Our target was the ASCH domain-containing protein from Lactobacillaceae.

Target sequence: MNPAVYFEQAKQVLNLPADAKLTSAYKFGDQAEQTNQLGALVVAGTKTATASAADLYEADEPLPQVGEYDVVLDANDEPLCVTKTDSVTIKPFSEVDATHAYREGEGDRSLAYWRQVHQDFFEAEYQEMGRKFDLEQAPIVLEQFHVIYPVKSEVSDFSD

Starting minibinder sequence: MDYEFIVRKEDAYKMRRIVRKAGVIFAISPYSPDYARFVLWDVSPSMLEKILEAADDEGIEYEVREIED

Modelled complex:
Amino acid sequence: MNPAVYFEQAKQVLNLPADAKLTSAYKFGDQAEQTNQLGALVVAGTKTATASAADLYEADEPLPQVGEYDVVLDANDEPLCVTKTDSVTIKPFSEVDATHAYREGEGDRSLAYWRQVHQDFFEAEYQEMGRKFDLEQAPIVLEQFHVIYPVKSEVSDFSD
Amino acid sequence: MDYEFIVRKEDAYKMRRIVRKAGVIFAISPYSPDYARFVLWDVSPSMLEKILEAADDEGIEYEVREIED
């Protein structure tokens, strides 16, 4: 399904403002299996944050902004959910903390796991651009978001 | 019309900026070790022309094809 059509369905179901716009459609991860795994974590509400390299935005390209609506896609470009951005901050990679790592929802949700996975990810991403990843100082865009569509039943879970 | 662009990975962020500036909804995925795939939805002829012109101005090597639904 076209992501814009999916967003219009969400807009109608949720009675979003008439001027609500879809900002982007995107996939998490770098490979199809990872994309599907991370997308499933978002749909489950386990993943409520993401990180990107501020260095790799072009000079006139806007950063993510609070209040934006996005569609998360699976590996086959099919919509999984609509998210709304709750916060955007920039920190050096070395200053990303355990709260962010927990919100990313990956692995055991520890800072140690997050740092290893994201060091590997950003090193590869910078290398593809002919650049060196600065493990300590690289400016990282940290986004928090939540799923707004599909609408989920209320869930009681004492393990959170 | 929907379109697929295949570009070199080193040009992917330049291409992302071009497509985003054109105001289309799109997705990026890996295509091969050295190439990225862009899927663009609901692209008008005038919008496609702007995207192709901007990509050419940046010196981006691309292959483009129409996607039939």

All the structures and binding outcomes here were computed, not measured.

The first mutant was M47L+L48V+L52V. All three positions lay in the binder's second helix, and none had a lasting contact with the target. It was predicted to bind more weakly than the starting design, which remained our incumbent, the best design so far. The new residues made no lasting contact either, and binder R20 came off target P62. Two valines may have packed the core less well, but the contacts alone explained little.

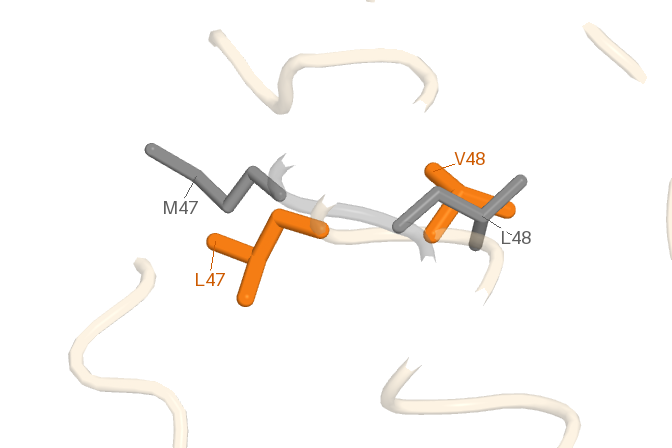
Binder mutations M47L+L48V, with old side chains gray and new ones orange; target residues, blue in close-ups, were too distant to draw. Here and below, any dashes link polar atoms that lie close in one sampled model; the text follows the consensus of the predictions, so the two can differ.

Next came R20L+S29E. In the binder's first helix, R20 lay against target E61 and P62 and formed a salt bridge with E61, while S29, on the second strand, touched target K27. Predicted binding was far weaker, and the pair was dropped. The binder could not be placed reliably, so we had no new contacts to read. Losing a positive charge beside an acidic loop was one plausible cause.

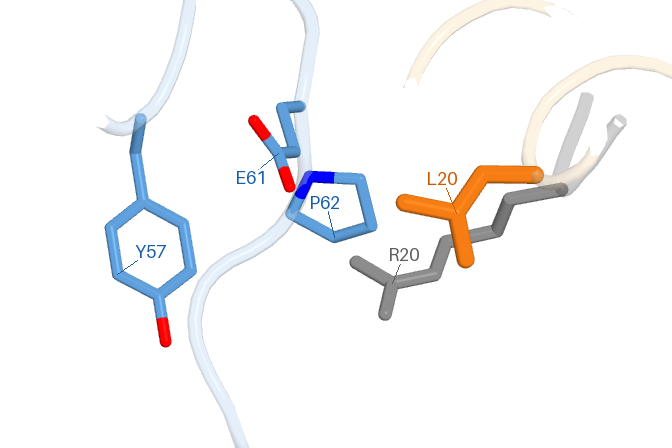
Binder mutation R20L, with target Y57, E61 and P62.

K14N+R20L replaced that same arginine, along with K14, a first-helix residue that only grazed target E58. This mutant was predicted to bind more weakly than the incumbent. L20 still touched target E61 but could not pair with its charge. Binder R17 also lost its salt bridge to target D60, and binder Y13 traded target E125 for a hydrogen bond to E58. Charge pairing seemed to matter here, though R20L was never tested alone.

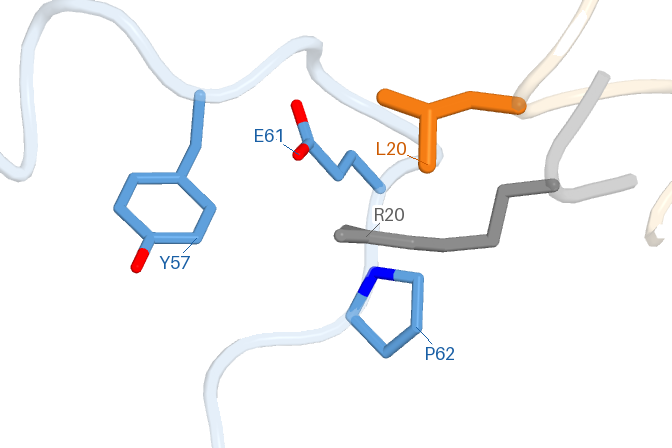
R20L on the binder, shown beside target Y57, E61 and P62.

A27I+R37V took us to the binder's sheet. A27, on the second strand, brushed target A25, L73 and D77, and R37, on the third, formed a salt bridge with D77. Predicted binding was essentially unchanged, so the incumbent stayed. I27 settled against target Y26, K27 and L73, whereas V37 lost touch with the target. Better packing may have offset the lost salt bridge, although first-helix contacts shifted too.

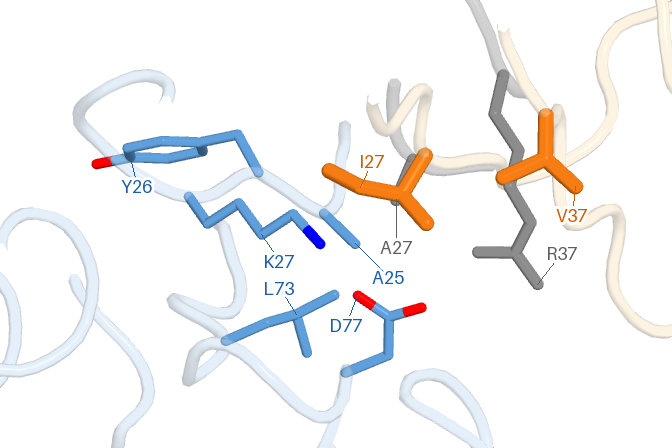
Binder mutations A27I+R37V, with target A25, Y26, K27, L73 and D77.

Y13R+R16K changed two first-helix residues. Y13 rested on target L56, E125 and M129 and hydrogen-bonded to E125; R16 bonded to the backbone of L56 and paired with target E61. The mutant was predicted to bind about as tightly as the incumbent and was not kept. R13 retained M129, took up the L56 backbone bond and formed a salt bridge with target E58, but K16 hardly reached E61. A gain and a loss may again have cancelled.

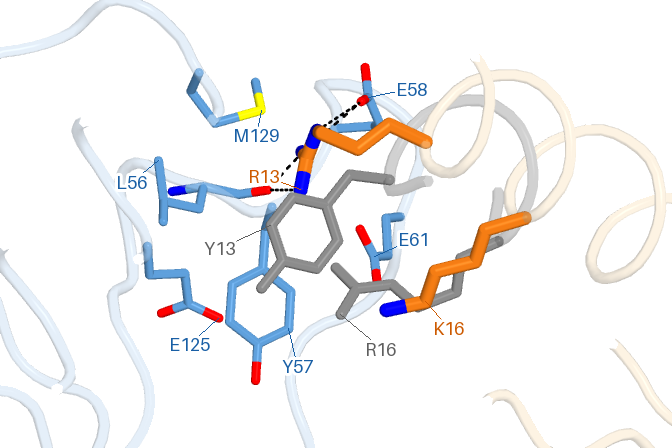
Binder mutations Y13R+R16K among target L56, Y57, E58, E61, E125 and M129.

What about K9M+E10L+I28E? In the first helix, K9 paired with target E128, and E10 skimmed E128 and M129; on the second strand, I28 just reached target K27. The prediction was for weaker binding. E28 gained a backbone hydrogen bond to K27, but M9 and L10 held no stable contact, and binder Y13 slipped off target L56 and E125. The missing salt bridge at position 9 was a reasonable suspect.

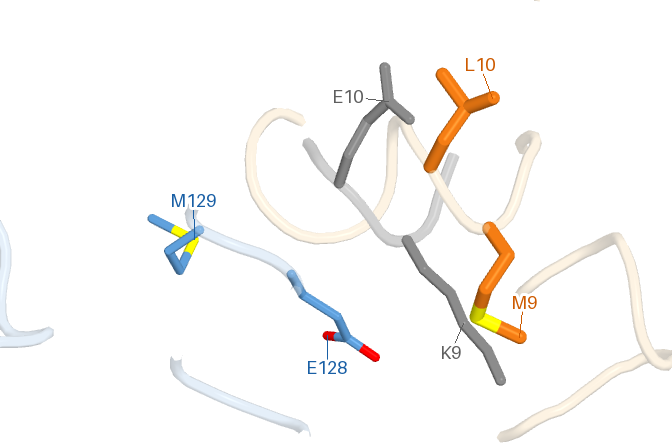
Binder mutations K9M+E10L, with target E128 and M129.

I25V+F26M altered a loop residue, I25, that nestled against target P3 and L22, and its strand neighbour F26, which lightly touched target A25. This one was predicted to bind more weakly. M26 kept the light touch, but V25 reached only P3. Valine is one carbon smaller than isoleucine and probably left this nonpolar patch underfilled, though losing the aromatic ring next door could also have contributed.

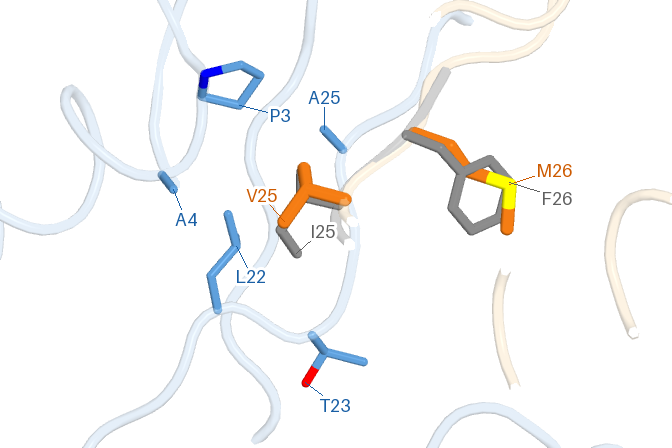
Binder mutations I25V+F26M near target P3, A4, L22, T23 and A25.

E10I+I25E combined a change at E10, on the fringe of target E128 and M129, with another replacement for the isoleucine on target P3 and L22. Binding was predicted to be much weaker, and no trustworthy arrangement of the complex emerged. A carboxylate is costly to take out of water, so glutamate on that nonpolar patch was the likelier problem.

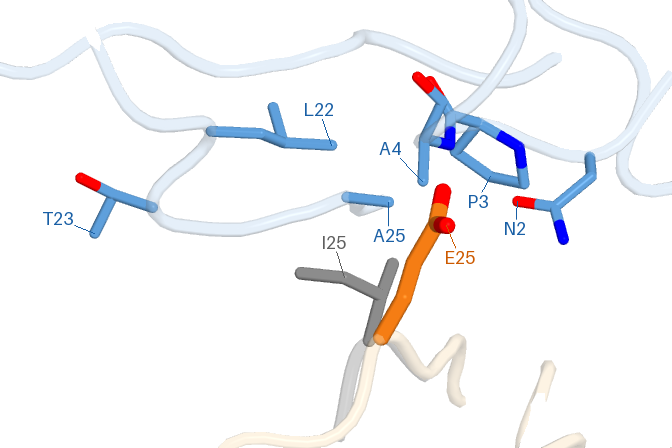
Binder mutation I25E, overlaid on the incumbent's pose, with target N2, P3, A4, L22, T23 and A25.

In R20A+D42E, the binder's arginine on target E61 and P62 became alanine, and D42, a loop residue hydrogen-bonded to target N2, grew by one carbon. The mutant was predicted to bind far more weakly. E42 kept the bond and leaned against N2, but A20 made no lasting contact, and binder Y13 lost target L56 and E125. Every mutant lacking R20 had now done worse, which suggested that its reach and charge suited the acidic loop.

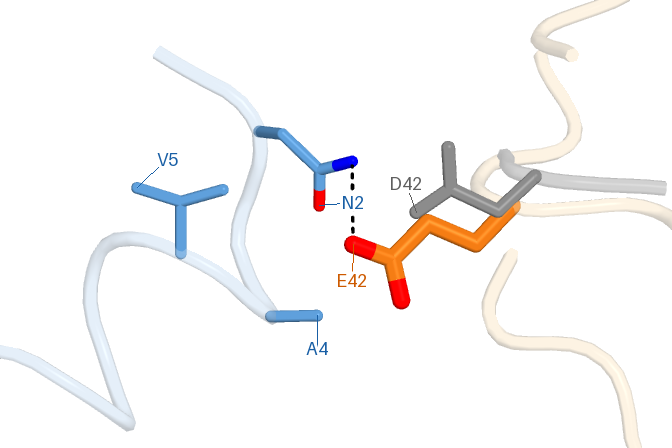
Binder mutation D42E, with target N2, A4 and V5.

R16Y+I25M+W41M involved three separate sites. Binder R16 engaged target E61 and the L56 backbone, I25 sat on target P3 and L22, and the loop residue W41 covered target N2, P3 and D77. Predicted binding weakened sharply. With no dependable model of the complex, we could not divide the blame among a lost charge, a more flexible side chain at 25 and a lost indole ring.

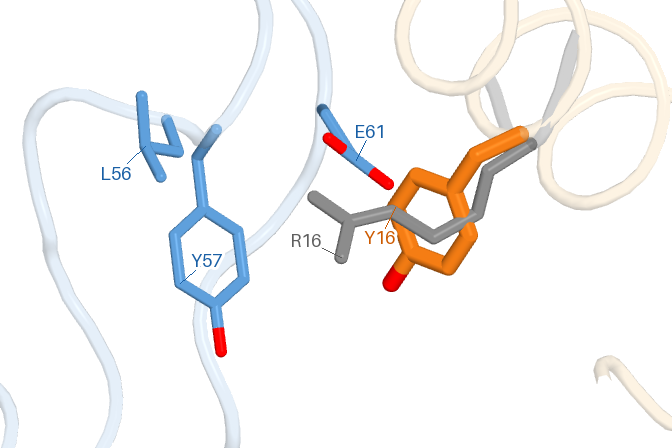
Binder mutation R16Y, superimposed on the incumbent's pose, with target L56, Y57 and E61.

Then we had Y13R+K14A+W41Y. Binder Y13 lay on target L56, E125 and M129, K14 grazed target E58, and W41 spanned target N2, P3 and D77. This mutant was predicted to bind much more weakly, and its position on the target was uncertain. Since Y13R had been tolerated earlier and K14 touched so little, shrinking the tryptophan seemed the most likely cause.

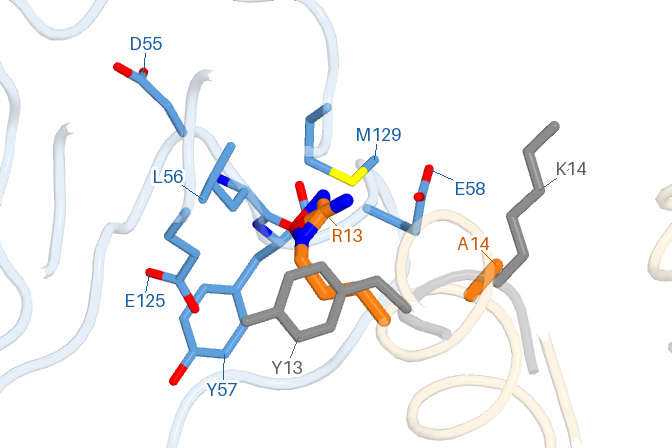
Binder mutations Y13R+K14A, with target D55, L56, Y57, E58, E125 and M129.

I25L+I28Q replaced two isoleucines, one on target P3 and L22, the other at the edge of target K27. It was predicted to bind more tightly and became the new incumbent. L25 kept P3 and L22 and added target A4, S24 and A25, while Q28 had no persistent contact. Elsewhere, binder R20 gained a salt bridge to target D60, and Y13 was left touching only target M129. Leucine branches farther from the backbone than isoleucine, and that shape probably fitted the patch better, although I28Q could have helped.

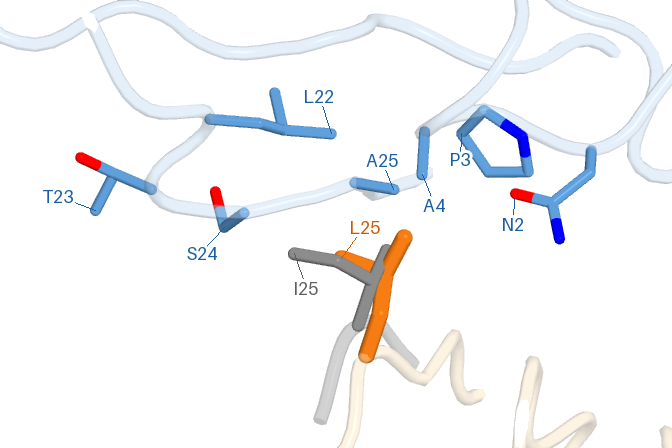
Binder mutation I25L among target N2, P3, A4, L22, T23, S24 and A25.

On that background came Y13R+E68P. Y13 now touched just target M129, and E68, near the binder's C terminus, had no regular partner on the target. Predicted binding tightened, and both mutations were carried forward. R13 kept M129, hydrogen-bonded to the target's L56 backbone and paired with E58; P68 stayed out of contact. Arginine plausibly suited a site offering both nonpolar surface and negative charge. Its earlier appearances may have been masked by the accompanying mutations, but the background differed, and an effect of the proline could not be excluded.

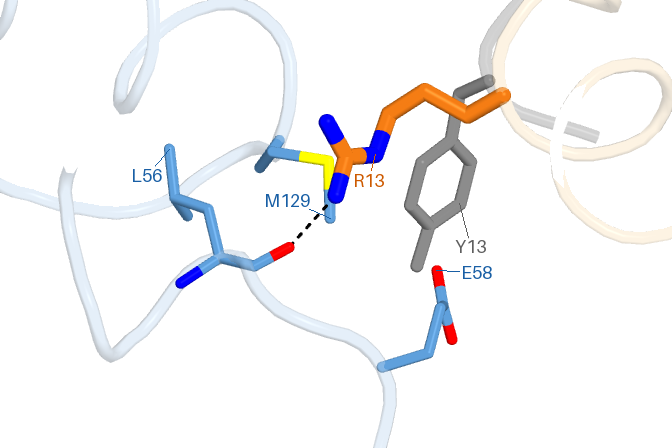
Binder mutation Y13R, with target L56, E58 and M129.

F26Y+P33K changed the strand residue that brushed target A25 and a loop proline with no stable target contact. Predicted binding stayed about level, and the incumbent held. The new tyrosine brushed A25 just as phenylalanine had, and K33 found no partner, consistent with neither side chain doing much at the interface.

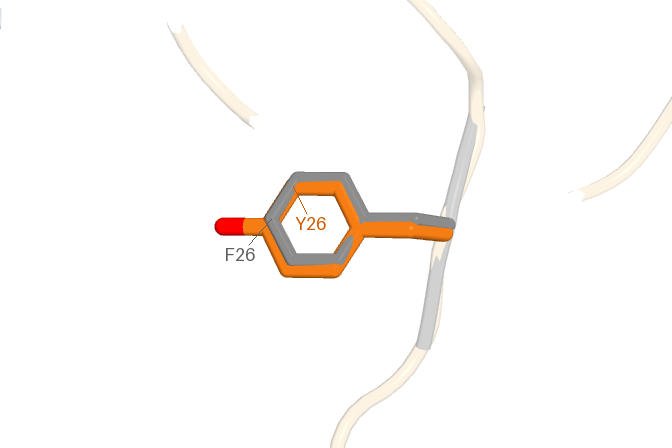
Binder mutation F26Y, with no target residue near enough to draw.

F26L+D42S revisited that phenylalanine by target A25, together with the aspartate bonded to target N2. The pair was predicted to bind more weakly, although both new residues kept those contacts. Farther away, binder R13 switched its salt bridge from target E58 to E125, and R20 lost its bridge to target D60. The local contacts did not explain the result. Both mutants without an aromatic ring at binder position 26 had fared worse, so the ring perhaps supported the fold.

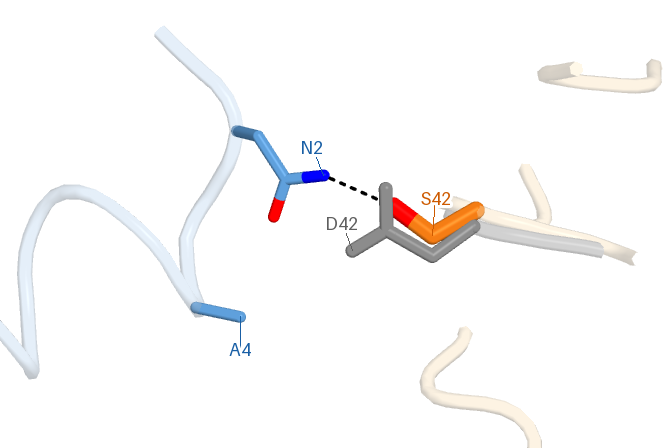
Binder mutation D42S beside target N2 and A4.

A27L+P30V+Y31A lay entirely on the second strand. A27 scarcely reached target A25 and L73, P30 rested on target D30, and Y31 had no lasting contact. This mutant was predicted to bind more tightly and took over as incumbent. L27 fitted against target Y26, K27, L73 and D77, V30 kept D30, and A31 remained out of contact. Binder K9 and W41 also gained packing, on target E128 and A25 respectively, while S29 left target K27. Filling the space at 27 was a plausible explanation, though not an isolated one; isoleucine had packed similarly, with any benefit perhaps hidden by the loss of R37.

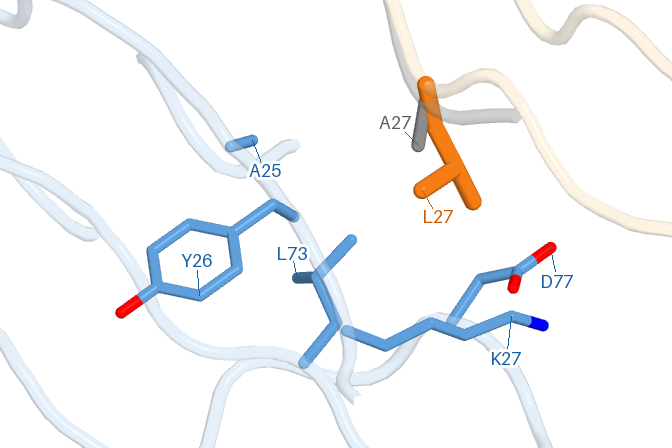
Binder mutation A27L, with target A25, Y26, K27, L73 and D77.

K9E+W41Y reversed the charge of the lysine paired with target E128 and replaced the tryptophan, which now lay across target N2, P3, A25 and L73. Weaker binding was predicted, and neither mutation was kept. E9 put a negative charge next to E128, and Y41 reached only N2 and P3. Repulsion and reduced coverage probably both played a part.

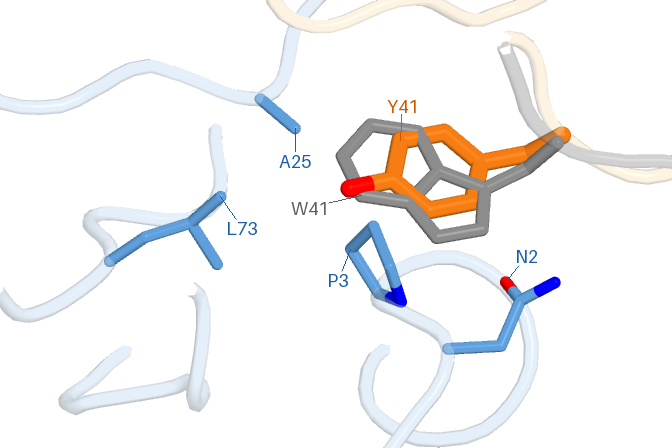
Binder mutation W41Y, with target N2, P3, A25 and L73.

The best design overall therefore carried Y13R+I25L+A27L+I28Q+P30V+Y31A+E68P. It was predicted to bind far more tightly than the starting design, and its interface was modelled with confidence.

Final sequence: MDYEFIVRKEDARKMRRIVRKAGVLFLQSVASPDYARFVLWDVSPSMLEKILEAADDEGIEYEVREIPD

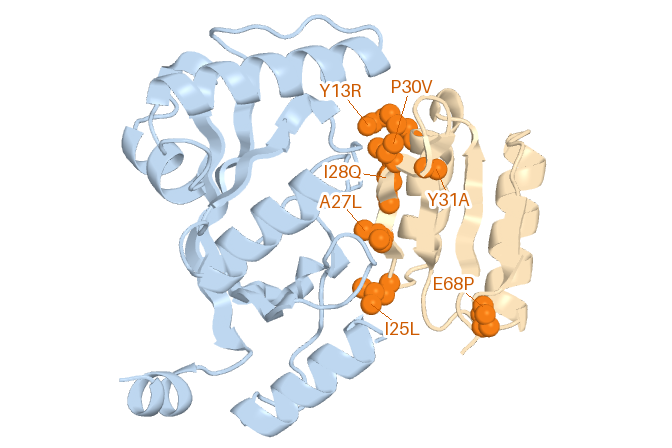
The whole final complex, with the target pale blue, the binder pale orange and side chains that differ from the start as orange spheres.

So what did this target want? The predictions favored a positively charged face on the binder's first helix: lysine at 9 for target E128, and arginines at 13, 16, 17 and 20 for the acidic loop carrying E58, D60 and E61. They also favored well-fitted nonpolar side chains: leucine at 25 against target P3, A4 and L22, leucine at 27 against target Y26, K27 and L73, and tryptophan at 41 spanning target N2, P3, A25 and L73. Around these, binder V30 touched target D30, R37 paired with target D77, and D42 hydrogen-bonded to target N2.

The predictions argued against removing the positive charge at binder position 9 or 20, placing a smaller or acidic residue at 25, shrinking W41, giving up the aromatic ring at 26, or trimming the second helix's nonpolar side chains. Because every mutant combined mutations, each of these preferences remained an inference, best supported where several mutants agreed.